Researcher: The target is the proteolytic subunit of a flowering-plant ATP-dependent Clp protease: MPIGVPKVPFRSPGEEDALWVDVNRLYRERLLFLGQEIDSEISNQLIGLMIYLSIEDNKKDLYLFINSPGGWVIPGIAIYDTMQFVIPDVHTICMGLAASMGSLILVGGKITKRLAFPHARVMIHQPACYFYEAQTIDFILEAEELLKLREMLTKIYVQRTGKSLWIISEDLERDIFMSAMEARLYGIVDIVAI

The starting binder is a nanobody: AVQLQASGGGFVQPGGSLRLSCAASGFTFNVFVMGWFRQAPGKEREFVSAISGAGRYTYYADSVKGRFTISRDNSKNTVYLQMNSLRAEDTATYYCARIIREGDDGYLRVSDVDVWGQGTQVTVSS

Where does it sit?

Modeller: Every structure and binding outcome here is computed, not measured. The nanobody covers helices and loops between target Lys163 and Tyr186, where hydrophobic Trp166, Ile167, Ile176 and Leu185 lie among charged Glu170, Arg174 and Glu182. Numbering is sequential along each chain, with no antibody scheme. Each variant is compared with the reference, the best design so far.

Researcher: In binder CDR3, Ile100 makes a backbone hydrogen bond to target Lys163, while Glu102 forms a salt bridge with that lysine and rests on target Ile167. Hypothetically, would Ile100Val with Glu102Ser leave this nanobody worse at binding the target, or better?

Modeller: Far worse, by prediction. No reliable pose emerges, so the new contacts are unknown. Both side chains shrink and a charge disappears, but neither replacement can be blamed separately.

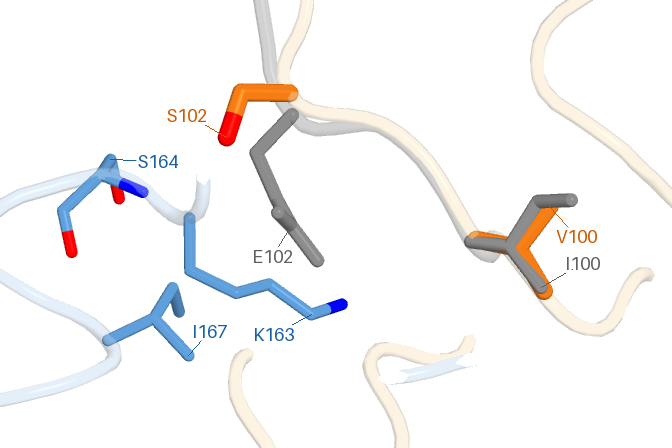
Ile100Val and Glu102Ser are overlaid on the reference pose near target Lys163, Ser164 and Ile167, with old side chains gray, new ones orange and target residues blue. The close-ups each come from a single predicted structure, whose polar contacts are dashed; the text counts only contacts that most of the models share.

Researcher: Would you expect Glu102Asn alone, changing that same partner of target Lys163 and Ile167, to destabilise the complex?

Modeller: Yes, it is predicted to be less stable, and the binder's placement is uncertain. Asparagine is shorter and neutral, so it gives up the salt bridge, perhaps without compensation in this sequence.

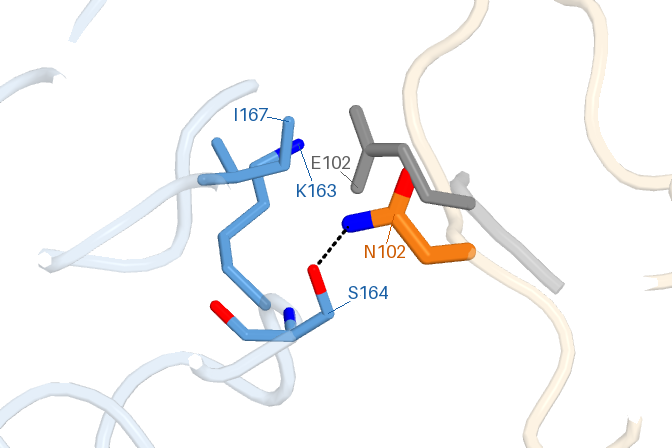
Glu102Asn is shown near target Lys163, Ser164 and Ile167.

Researcher: Binder Thr28, in CDR1, makes backbone and side-chain hydrogen bonds with target Glu182, and binder Ile100 bonds to target Lys163. Is Thr28Ile with Ile100Glu harmful or helpful?

Modeller: Very harmful in the prediction, with no dependable pose. Isoleucine lacks threonine's hydroxyl, and glutamate puts a charge in place of a hydrophobic group. Either could be responsible.

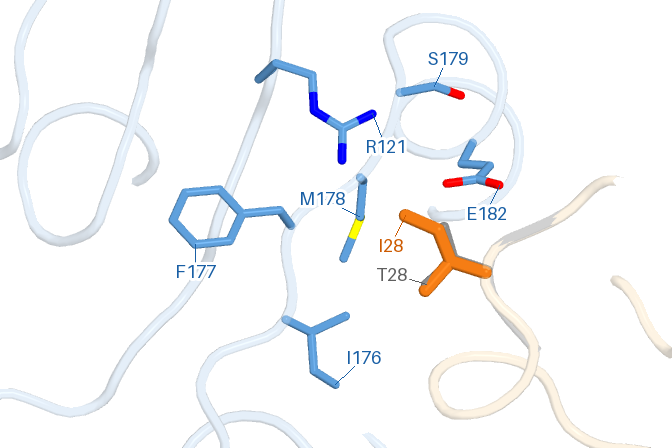
Thr28Ile is overlaid on the reference pose near target Ile176, Met178 and Glu182.

Researcher: Binder Asn30, in CDR1, has a backbone hydrogen bond to target Arg174. Arg56, in CDR2, lies against target Glu170, makes a backbone bond to it and forms a salt bridge with target Glu173. What is your verdict on Asn30Gly with Arg56His?

Modeller: Favourable; predicted binding goes up, and both enter the reference. Gly30 keeps the backbone bond. His56 loses the salt bridge but retains the Glu170 contacts and adds a hydrogen bond there. That trade may suit the shorter side chain, though glycine's backbone freedom could also contribute.

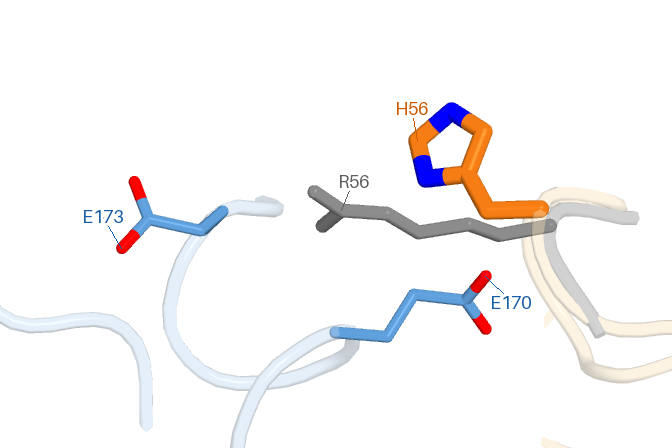
Arg56His is shown with target Glu170 and Glu173.

Researcher: Val33 in CDR1 rests against target Ile167, and Tyr59 in CDR2 only grazes target Trp166. What is the expected outcome of Val33Ala with Tyr59Phe?

Modeller: Predicted binding is about unchanged, so neither is kept. Ala33 scarcely reaches Ile167, while binder Phe59, Ser52 and Glu102 now pack against Trp166. The gain may offset the loss.

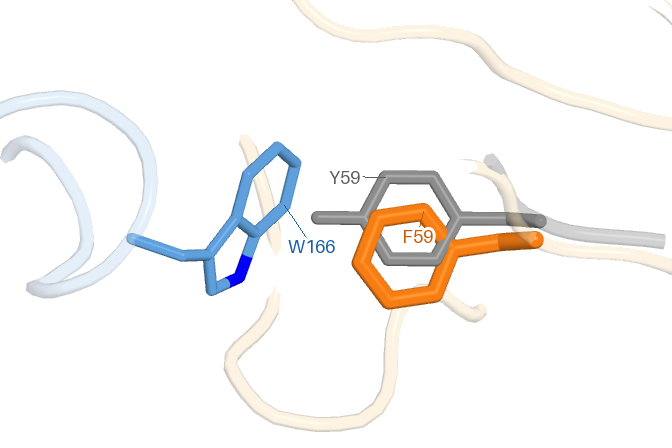
Tyr59Phe is shown beside target Trp166.

Researcher: Binder Glu102 still pairs with target Lys163 and contacts Ile167. With Gly30 and His56 in the binder, is Glu102Asn predicted to improve on the reference?

Modeller: No, it is a large step backward, without a trustworthy pose. Those earlier replacements apparently do not make up for removing the glutamate.

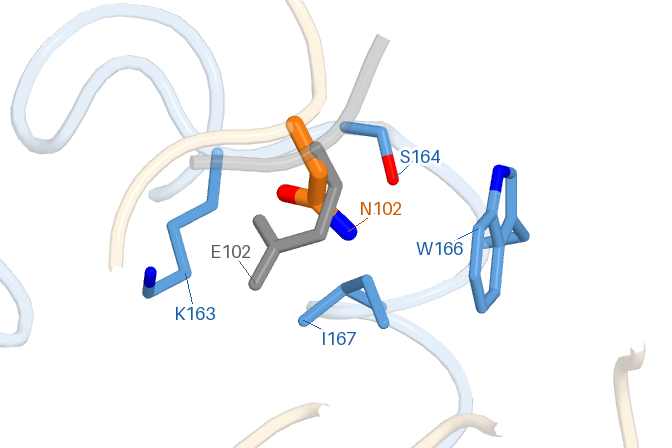
Glu102Asn is shown near target Lys163, Ser164, Trp166 and Ile167.

Researcher: Gly53 in CDR2 makes a backbone hydrogen bond to target Glu170. Would the Gly53Asn variant be expected to hold the target more tightly or less?

Modeller: Less tightly, as modelled, and the pose is unresolved. A side chain here may crowd the target or disturb the turn around Glu170.

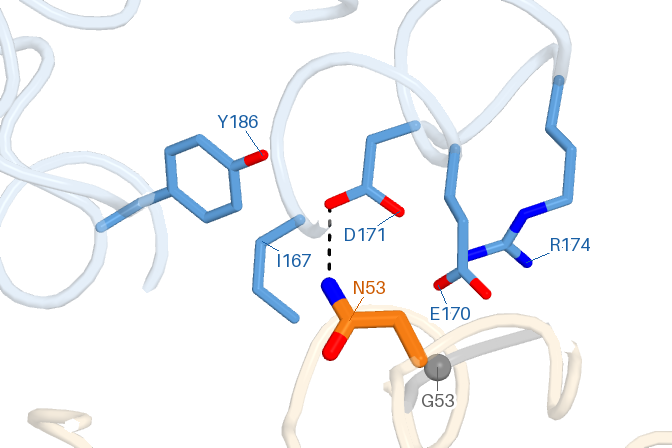
Gly53Asn is shown among target Ile167, Glu170, Asp171 and Arg174.

Researcher: Back in CDR3, Ile100 and Glu102 both engage target Lys163, with the glutamate also touching Ile167. Would Ile100Thr with Glu102Lys destabilise the complex?

Modeller: Yes, severely, according to the prediction, which gives no settled pose. The new lysine may repel Lys163, and the smaller, polar threonine may support the loop less well.

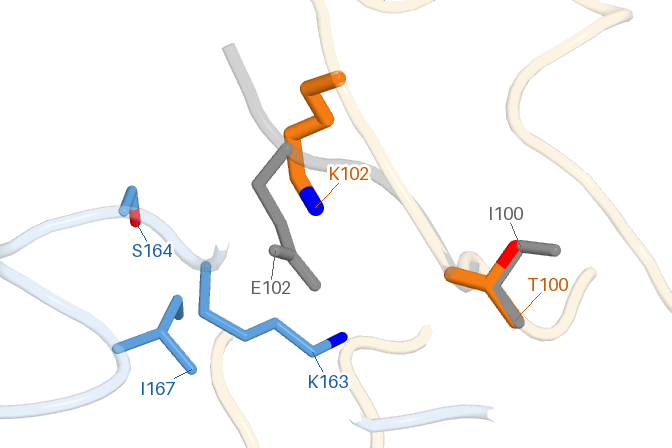
Ile100Thr and Glu102Lys are overlaid on the reference pose near target Lys163, Ser164 and Ile167.

Researcher: Tyr57 in CDR2 lies against target Trp166 and Glu170, while Asp104 in CDR3 brushes target Ser164 and Trp166. Is Tyr57Phe with Asp104Ser harmful or helpful?

Modeller: It is predicted to be very harmful, and the binder cannot be placed reliably. The tyrosine hydroxyl or the aspartate's charge may matter more than those contacts suggest.

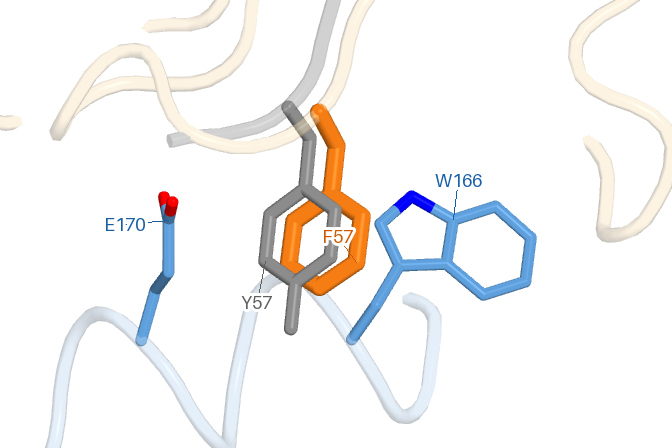
Tyr57Phe is shown with target Trp166 and Glu170.

Researcher: Leu108 in CDR3 has no consistent contact with the target. What verdict would you give Leu108Ala?

Modeller: Favourable; computed binding rises, and Ala108 joins the reference. It makes no lasting target contact either, so its contacts do not explain the gain. An indirect effect on CDR3's shape is possible.

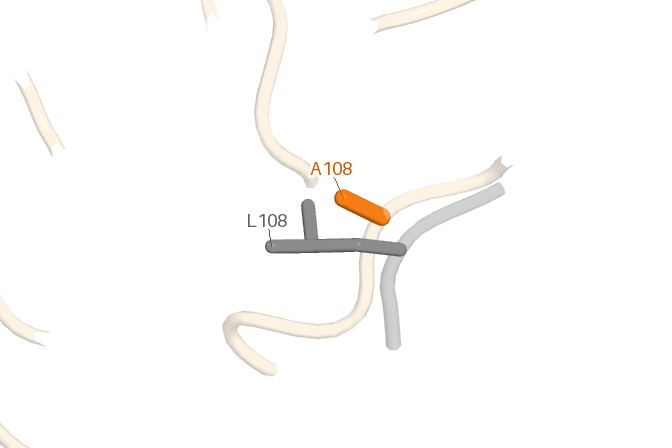
Leu108Ala is shown with no target residue close enough to draw.

Researcher: In this reference, binder Tyr59 and Glu102 both pack against target Trp166. Glu102 also keeps its Ile167 contact and Lys163 salt bridge. What is the expected outcome of Tyr59Phe with Glu102Asn?

Modeller: Greatly improved predicted binding, so both are carried forward. Phe59 and Asn102 rest on Trp166. Asn102 gives up the Lys163 and Ile167 contacts but makes a backbone hydrogen bond to target Ser164, and binder Thr28 gains packing against target Ile176.

CDR3 may settle differently, making the salt bridge dispensable. Since Glu102Asn alone hurts in both earlier backgrounds, its effect seems to depend on Phe59, Ala108 or both. The credit cannot be divided between the two new replacements.

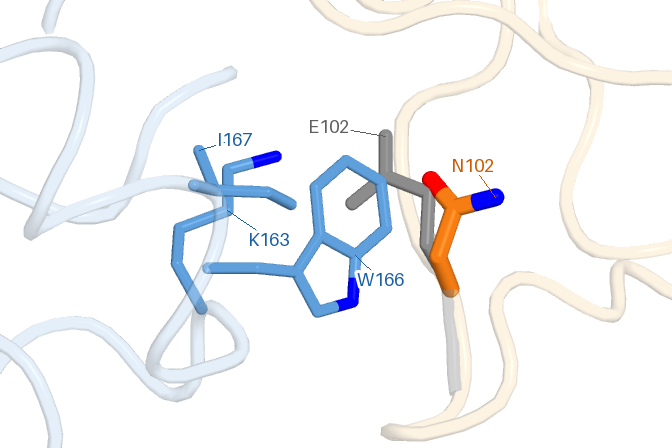
Glu102Asn is shown near target Lys163, Trp166 and Ile167.

Researcher: Phe32 in CDR1 sits against target Glu182 and Leu185, and Asp114 in CDR3 just reaches that leucine. Is Phe32Met with Asp114Leu predicted to improve on the reference?

Modeller: No, it falls far behind, with no clear pose. Flexible methionine may be a poor substitute for the flat ring, or losing the aspartate may unsettle CDR3.

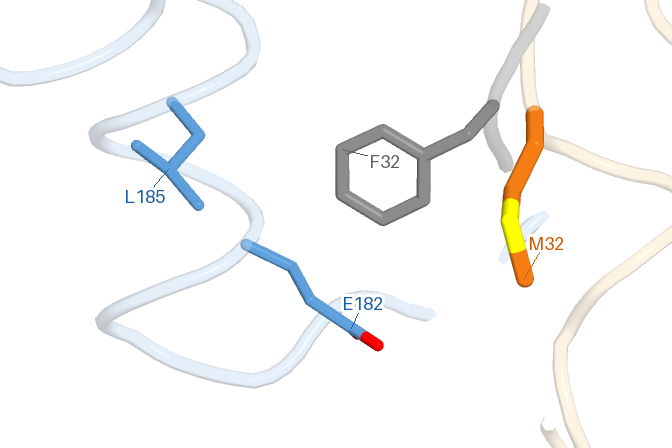
Phe32Met is shown with target Glu182 and Leu185.

Researcher: In CDR2, Ser52 touches target Trp166 and hydrogen-bonds to target Glu170, which also has the backbone bond from Gly53. Hypothetically, would Ser52Asp with Gly53Gln give a weaker binder or a stronger one?

Modeller: A much weaker one, by prediction, and no convincing pose results. Aspartate would put a negative charge beside Glu170, and glutamine may crowd the turn, consistent with the Gly53Asn result.

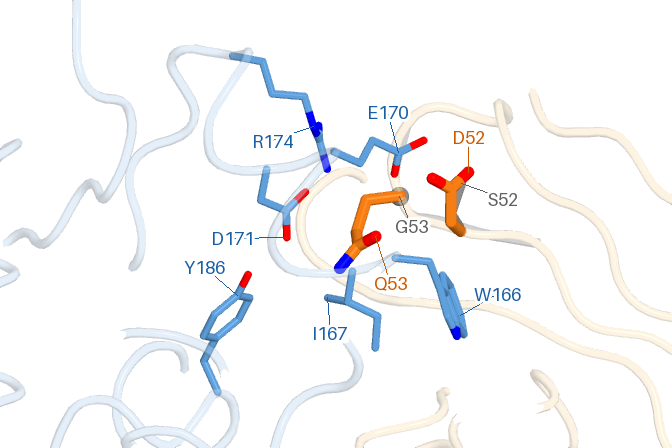
Ser52Asp and Gly53Gln are overlaid on the reference pose near target Trp166, Glu170 and Asp171.

Researcher: Phe27 in CDR1 skims target Glu182, while binder Tyr57 spans target Trp166 and Glu170. Would you expect Phe27Met with Tyr57Arg to destabilise the complex?

Modeller: Yes, a large loss of stability is predicted. Met27 still skims Glu182, and Arg57 keeps the packing against Trp166 but not Glu170. Binder His56 also loses a hydrogen bond to Glu170, and Thr28 its contact with target Ile176. Arginine may disturb CDR2's fit, though methionine could also shift CDR1.

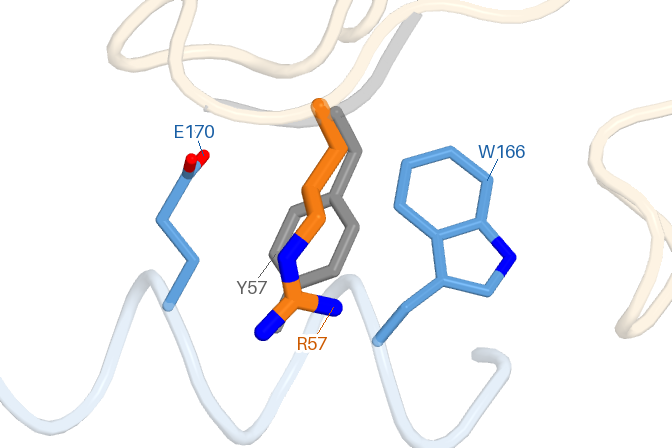
Tyr57Arg is shown with target Trp166 and Glu170.

Researcher: Binder Phe32 contacts target Glu182 and Leu185, and binder Ile100 retains its backbone bond to target Lys163. Is Phe32Tyr with Ile100Val harmful or helpful?

Modeller: Strongly harmful, as computed, leaving the pose in doubt. The added hydroxyl may fit poorly, or valine may alter the loop. Valine can make the same backbone bond, so that contact alone offers no explanation.

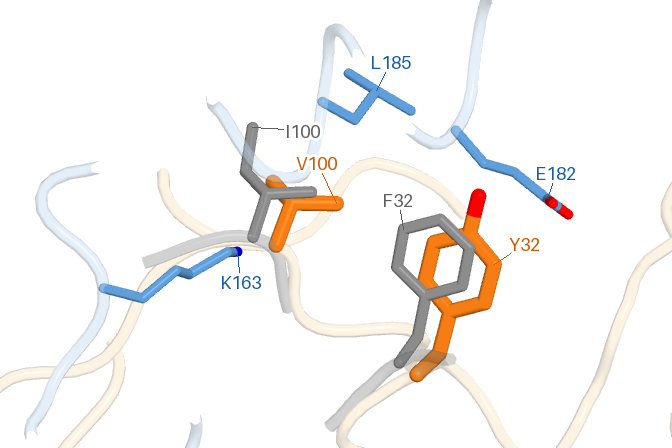
Phe32Tyr and Ile100Val are shown with target Lys163, Glu182 and Leu185.

Researcher: Binder Asp104 now hydrogen-bonds to target Ser164, and Tyr57 still rests on target Trp166 and Glu170. What is your verdict on Tyr57Trp with Asp104Asn?

Modeller: Unfavourable; predicted binding drops sharply, with no reliable placement. Tryptophan may be too bulky, or neutral asparagine may be a weaker partner for Ser164.

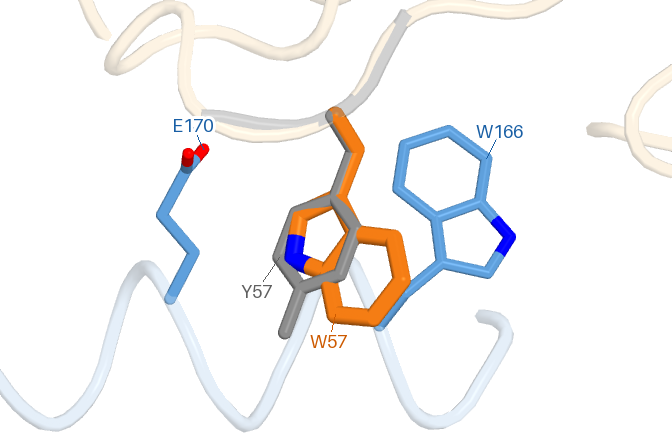
Tyr57Trp is overlaid on the reference pose beside target Trp166 and Glu170.

Researcher: Which design is best overall?

Modeller: The one carrying Asn30Gly, Arg56His, Tyr59Phe, Glu102Asn and Leu108Ala. Its interface is confidently modelled, and its predicted binding is far better than the starting design's. Its sequence is: AVQLQASGGGFVQPGGSLRLSCAASGFTFGVFVMGWFRQAPGKEREFVSAISGAGHYTFYADSVKGRFTISRDNSKNTVYLQMNSLRAEDTATYYCARIIRNGDDGYARVSDVDVWGQGTQVTVSS

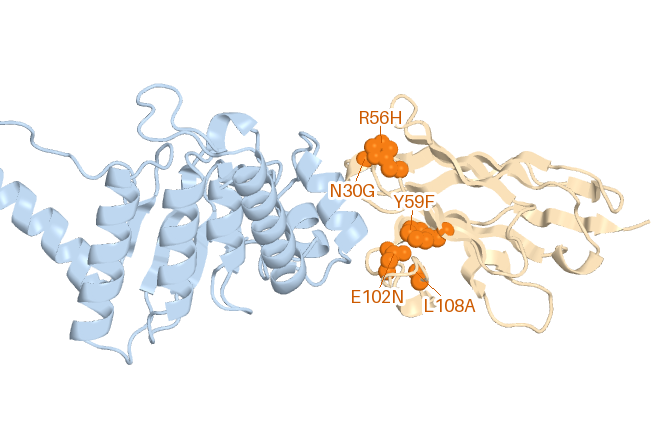
The whole final complex is shown with the target pale blue, the binder pale orange and side chains that differ from the start as orange spheres.

Researcher: What does this target want from a binder?

Modeller: The predictions favour hydrogen bonds around target Glu170, supplied by binder Ser52, His56 and the backbone at Gly53 and Ala54. Target Trp166 suits aromatic neighbours, here binder Tyr57 and Phe59, alongside compact Val33.

In CDR1, they favour Thr28's hydroxyl at target Glu182, Gly30's backbone at target Arg174, hydrophobic Val31 against target Ile176 and Met178, and Phe32's ring against target Leu185. In CDR3, Ile100 bonds to target Lys163, while Asn102, Gly103 and Asp104 bond to target Ser164. Small Ala108 is favoured away from the interface, and Asn102 appears in an improved design only alongside it and Phe59.

They argue against enlarging binder Gly53 and, less directly, against placing like charges beside target Glu170 or Lys163. Binder Phe32, Tyr57, Ile100 and Asp104 are best retained, although every replacement at those positions comes paired with another, so their individual importance remains an inference.